User: The target is an Imm30 family immunity protein from an unclassified Myxococcus.

Target sequence: MGTEEAVRVLLESRLMRKREEVVRFEGALEFLSSASDAEAHLVEMHLAFDDAARHLEVMHGLVHLLESFDVAAQVRAFVEVLDRLCVQAPEWTKTLLFRLLGDELASAELRRALRSGSSSSLDAAKRVLAQVVSVDDAAFAADAKQVLDALE

Starting minibinder: MSPEEREEKFRQKRLFYKELWGELDEMLREFEERARREGRKRMTEEDLEEFAQRFREIKERLGRRYPVGLIDWRDGLRFFVKRLREFFQ

The two are predicted to dock like this:
């Protein structure tokens, strides 16, 4: 299996409607985790996120894969694809953005990339952050507060 | 970073997430069964205090084994809370 084929497998299997797609998706993640030329495909890997994916835990493996690369490379690819990704997979985009903001080195790199990137990428980032205060997040606030306070 | 280092970092994150998710899923089932037996559709304050204590214990145990940070705990917890709300609605 080559790197381009592994990325194609991610894209083709990302909905995970069958067990075979789960196996193929996980196998592609594992291949890409050790492939020496995988960094060149970070943009395309991001496009494998899909909010319709049937298995959130398996799709979260793609988050872990992306975060295993150099942080500057990960962030540049995320910003490059952000305006497409926020339409295609808005919930995964929120997850990725908050994870980057919660990491000191990634947050610094994100701010740098947004300042030097396109206005469409910056506008997409602003739109995603505005959606964080959505009704769904407000509905979590009362019940989740006691649980989240335990993290401190 | 070498491909070998990347592969190990990925593997450690996957093992961590699998263990955390397994612990939280088991805990959810316990709370669900208790609520069902008592004829209620919400966690009590006592349930939430128990969850907080057990989560701290999980965090201490897994935090010693895996090189993870605050965001990993917060992200796992957000998914768990979402499942908890869906289950008790």

Expert: Every structure and outcome here is a computed prediction, not a laboratory measurement.

User: The binder's Asp72 salt-bridges the target's Arg99 but sits near its like-charged Glu67. Is mutating aspartate 72 to asparagine likely to hurt the interaction?

Expert: Yes, it likely hurts. Asn72 hydrogen-bonds to Arg99's backbone, probably a poor substitute for the charge pairing.

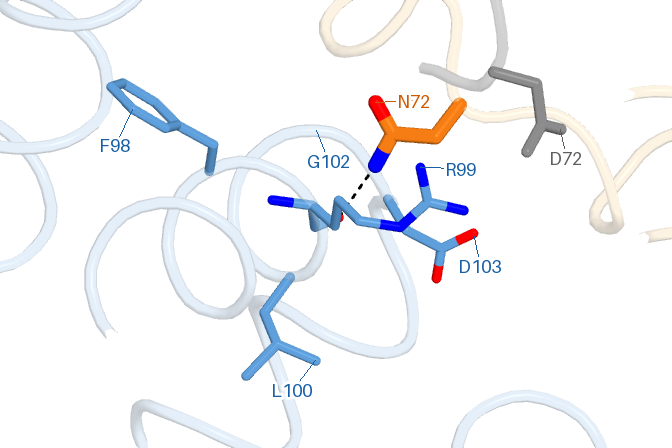
Aspartate 72 to asparagine near Arg99, with old side chain gray, new orange and target residues blue. These views use one predicted model apiece and draw its polar contacts as dashes; the text follows the consensus of the predictions, so the two can differ.

User: Would alanine 52 to glutamate with isoleucine 71 to glutamate be a step backward? Ala52 has no steady contact; Ile71 rests on the target's Phe98 and Arg99.

Expert: Yes, predicted binding worsens. Glu52 only grazes the target. Glu71 makes a backbone hydrogen bond to Arg99 and touches the target's Gly102, but leaves Phe98, which may prefer a nonpolar neighbor.

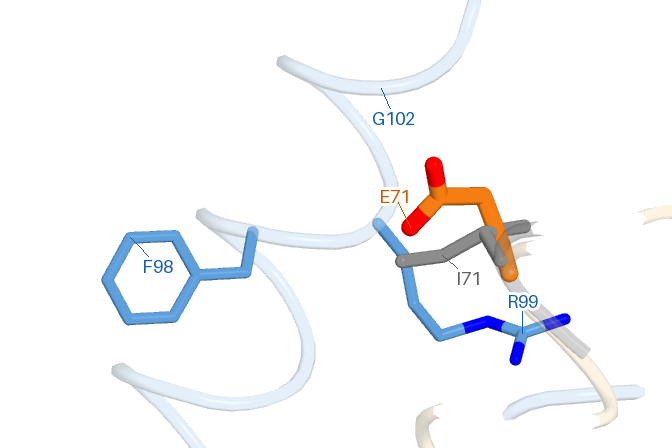
Isoleucine 71 to glutamate near the target's Phe98, Arg99 and Gly102.

User: Arg6 hydrogen-bonds to the target's backbone at Leu32, Ser33 and Ala35, and lies against Ser68 and Phe69. Rate arginine 6 to lysine as positive, negative or null for affinity.

Expert: Strongly negative, most likely. Lys6 keeps only Ser68. The charge remains, so what matters is probably arginine's branched tip, which can bond to several backbone oxygens at once.

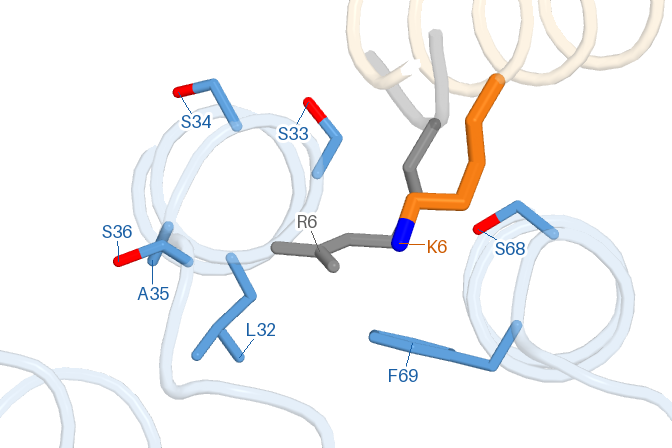
Arginine 6 to lysine near the target's Leu32, Ser33 and Ala35.

User: Is leucine 48 to isoleucine with isoleucine 71 to aspartate likely to hurt? Leu48 has no steady contact; Ile71 touches the target's Phe98 and Arg99.

Expert: Yes, it likely does. Ile48 stays clear of the target, while Asp71 holds Arg99 but loses Phe98. Lost hydrophobic packing is again plausible, though neither mutation is isolated.

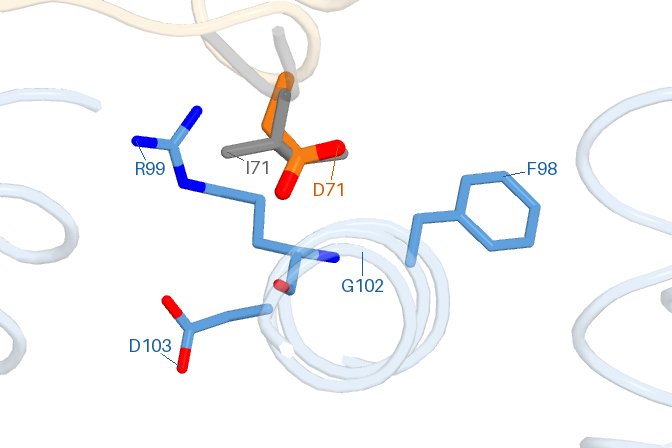
Isoleucine 71 to aspartate near the target's Phe98 and Arg99.

User: Would arginine 6 to threonine with arginine 14 to isoleucine be a step backward? Arg6 grips the target's backbone; Arg14 touches its Gly61 and hydrogen-bonds to His64.

Expert: Yes, a large one in the prediction, which finds no reliable binding arrangement. Threonine is probably too short for Arg6's bonds, though Ile14 may contribute.

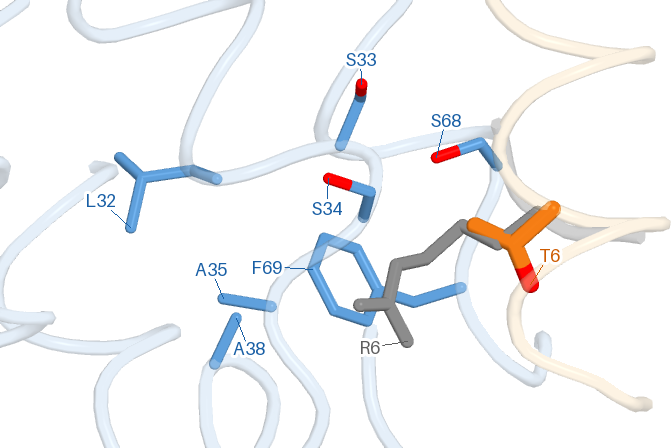
Arginine 6 to threonine, overlaid on the earlier pose near the target's Ser33 and Ala35.

User: Tyr17 lies against the target's Glu57, His60 and His64. Rate tyrosine 17 to phenylalanine for affinity.

Expert: Positive, most likely, and this becomes the current lead. Phe17 keeps the same neighbors, suggesting the hydroxyl is dispensable. The binder's Arg14 gains a salt bridge to the target's Glu26, but the contacts don't clearly explain the improvement.

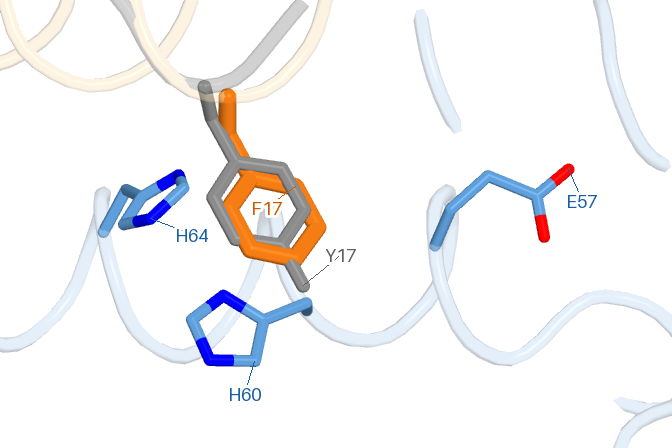
Tyrosine 17 to phenylalanine near the target's Glu57, His60 and His64.

User: Is aspartate 75 to valine with valine 81 to asparagine likely to hurt the current lead? Asp75 hydrogen-bonds to the target's His60 and salt-bridges Arg99; Val81 has no steady contact.

Expert: Yes, likely a great deal. The binder cannot be placed with confidence. Valine's side chain cannot hydrogen-bond, and Asn81 might disturb the binder's own helix.

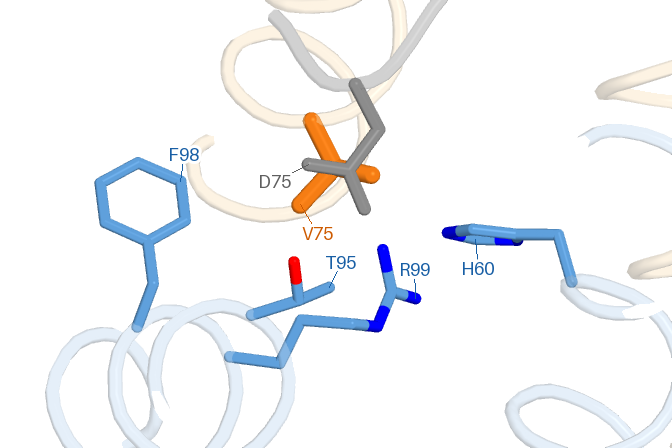
Aspartate 75 to valine near the target's His60 and Arg99.

User: Would arginine 6 to glutamine with glutamate 45 to asparagine be a step backward? Arg6 bonds to the target's Ser33 and Ala35 backbone; Glu45 has no steady contact.

Expert: Yes, predicted binding worsens sharply, and no dependable pose emerges. Glutamine's shorter, neutral side chain is the likelier cause, given the earlier losses at position 6.

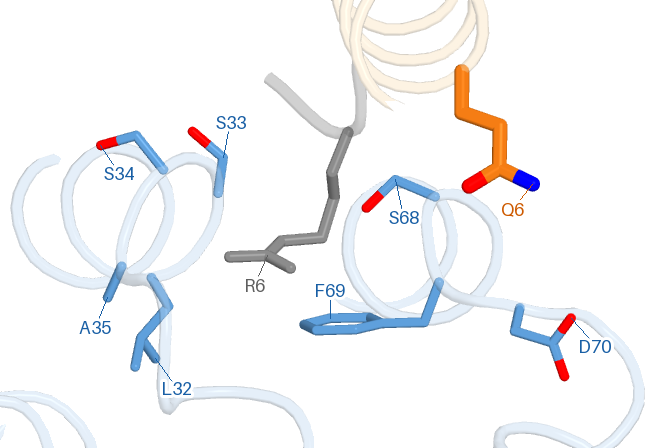
Arginine 6 to glutamine, overlaid on the earlier pose near the target's Ser33 and Ala35.

User: Glu7 touches the target's Ser34 and bonds backbone-to-backbone with Ser33. Arg14 salt-bridges the target's Glu26, bonds to Glu57's backbone and touches Gly61 and His64. Rate glutamate 7 to glycine with arginine 14 to tyrosine.

Expert: Strongly positive, most likely. Both mutations join Phe17 in the current lead. Gly7 keeps the backbone bond, while Tyr14 hydrogen-bonds to Glu26 and rests on Gly61. The binder's Phe10, Trp21 and Ile71 also gain contacts. A ring may sit well over glycine, and trimming Glu7 may allow a closer fit, but the credit cannot be divided.

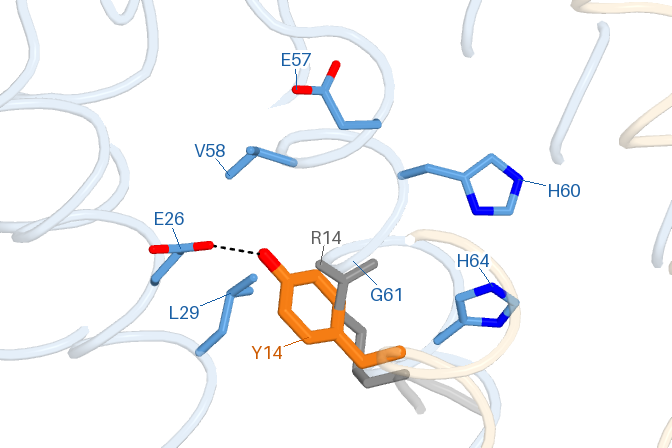
Arginine 14 to tyrosine near the target's Glu26 and Gly61.

User: Asp72 salt-bridges the target's Arg99. Is aspartate 72 to glutamate likely to hurt?

Expert: No, the interaction probably stays the same, so the current lead keeps aspartate. Glu72 retains the bridge and hydrogen-bonds to the target's His64, a gain perhaps offset by nearing its like-charged Glu67.

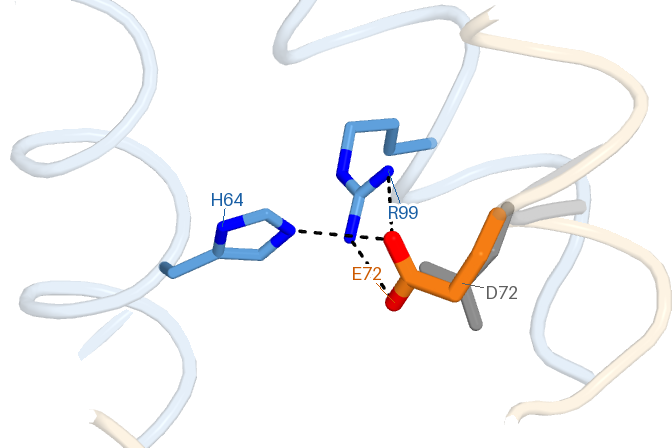
Aspartate 72 to glutamate near the target's His64 and Arg99.

User: Would aspartate 75 to serine with glutamate 86 to arginine be a step backward? Asp75 bonds to the target's His60 and Arg99; Glu86 has no steady contact.

Expert: No, the prediction is more like standing still, and neither is kept. Arg86 makes no steady contact. Ser75 hydrogen-bonds to Arg99 and touches the target's Phe98, so a small polar residue may suffice without a charge.

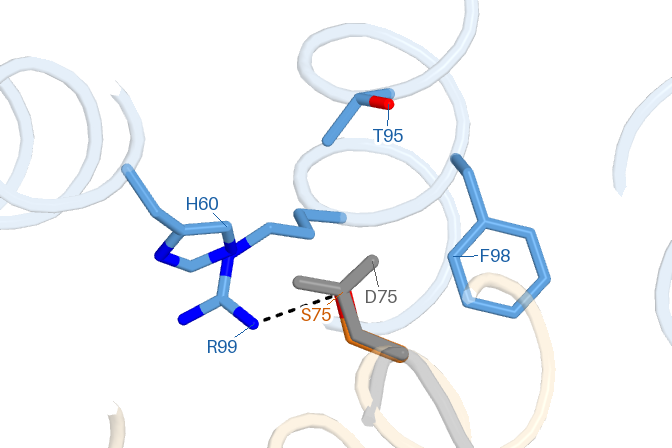
Aspartate 75 to serine near the target's His60, Phe98 and Arg99.

User: Arg6 holds the target's backbone and touches Ser68 and Phe69; Arg78 lies on the target's Phe98 and Phe140. Rate arginine 6 to tyrosine with arginine 78 to leucine.

Expert: Strongly negative, most likely. Tyr6 keeps the packing without the hydrogen bonds, and Leu78 loses Phe140. Both could matter, but position 6's history points to the missing bonds.

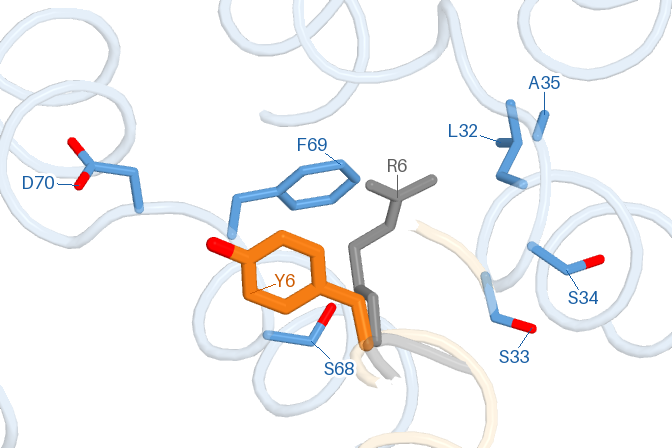
Arginine 6 to tyrosine near the target's Ser33, Ser68 and Phe69.

User: Is aspartate 72 to asparagine with phenylalanine 79 to leucine likely to hurt? Asp72 pairs with the target's Arg99; Phe79 nestles among its Leu56, His60, Trp92 and Thr95.

Expert: Yes, it likely hurts. Asn72 trades the salt bridge for a hydrogen bond, and Leu79 merely brushes Leu56 and His60. Leucine may underfill the site, but Asn72 alone was already unfavorable.

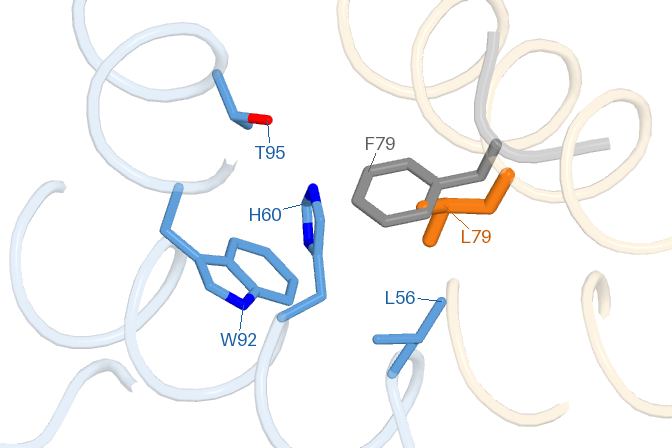
Phenylalanine 79 to leucine near the target's Leu56, His60, Trp92 and Thr95.

User: Would isoleucine 71 to glutamate with aspartate 72 to asparagine be a step backward? Ile71 touches the target's Phe98, Arg99 and Gly102; Asp72 salt-bridges Arg99.

Expert: Yes, modelled binding worsens. Neither new residue holds steady contact, and the binder's Arg74 leaves Phe98 for the target's Glu152. Losing both packing and charge pairing seems to let this helix shift.

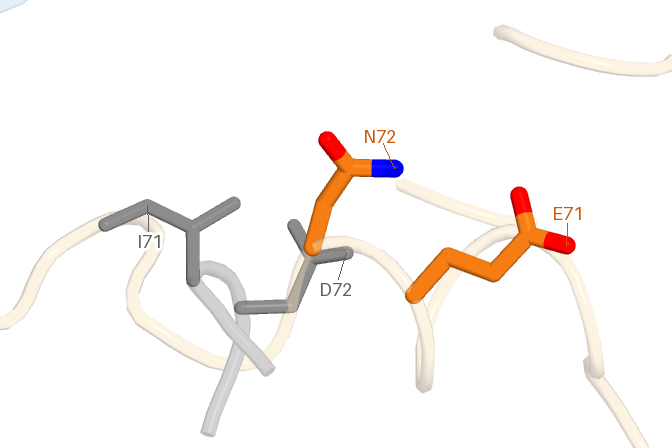
Isoleucine 71 to glutamate and aspartate 72 to asparagine, with the old binder overlaid on the new pose and no target residue near enough to draw.

User: Arg78 lies on the target's Phe98 and Phe140. Rate arginine 78 to histidine.

Expert: Negative, most likely. His78 keeps only Phe140. Arginine's length probably lets it span both rings.

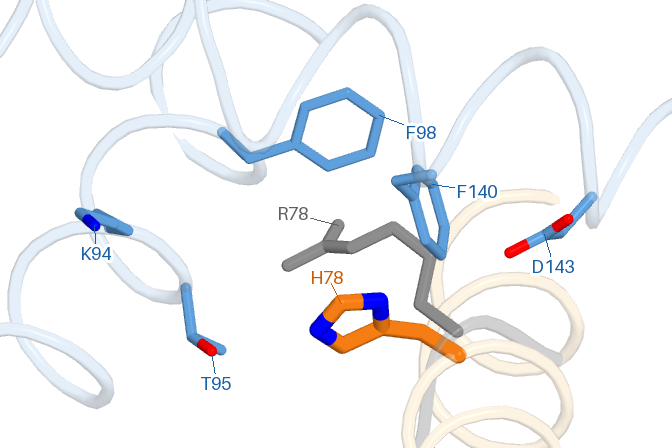
Arginine 78 to histidine near the target's Phe98 and Phe140.

User: Phe10 sits among the target's Leu29, Ser33, Gly61, His64 and Leu65. Is phenylalanine 10 to methionine likely to hurt?

Expert: Yes, likely a great deal. Met10 loses Leu29 while keeping the rest. A broad, rigid ring probably fills this hollow better than a flexible chain.

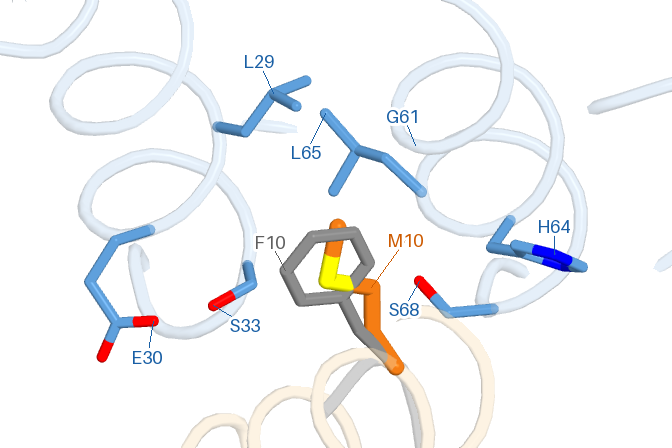
Phenylalanine 10 to methionine near the target's Leu29, His64 and Leu65.

User: Which design is best overall, and what does this target want?

Expert: The best carries Gly7, Tyr14 and Phe17. It is predicted to bind far better than the start, with a confidently modelled interface.

Final sequence: MSPEERGEKFRQKYLFFKELWGELDEMLREFEERARREGRKRMTEEDLEEFAQRFREIKERLGRRYPVGLIDWRDGLRFFVKRLREFFQ

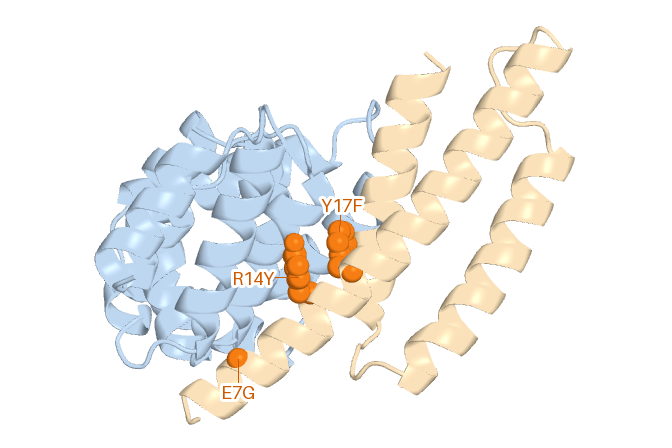
The final complex, with target pale blue, binder pale orange and changed side chains as orange spheres.

On the binder's first helix, the predictions favor arginine at 6 to grip the target's backbone, and phenylalanine at 10 against its Leu29 and Leu65. They also favor Phe17 beside the target's His60, and Tyr14 reaching its Glu26, seen only together with Gly7.

On the third helix, they favor an acid at 72 and a small hydrogen-bonding residue at 75, both facing the target's Arg99, with long Arg78 across its Phe98 and Phe140. Nonpolar Ile71 by the target's Phe98 and aromatic Phe79 by its Trp92 also look preferable, though both change only in paired mutations.

Above all, the predictions argue against replacing Arg6 or Phe10. They also disfavor neutralizing 72 or shortening 78 and, less certainly, an acid at 71, valine at 75 or leucine at 79.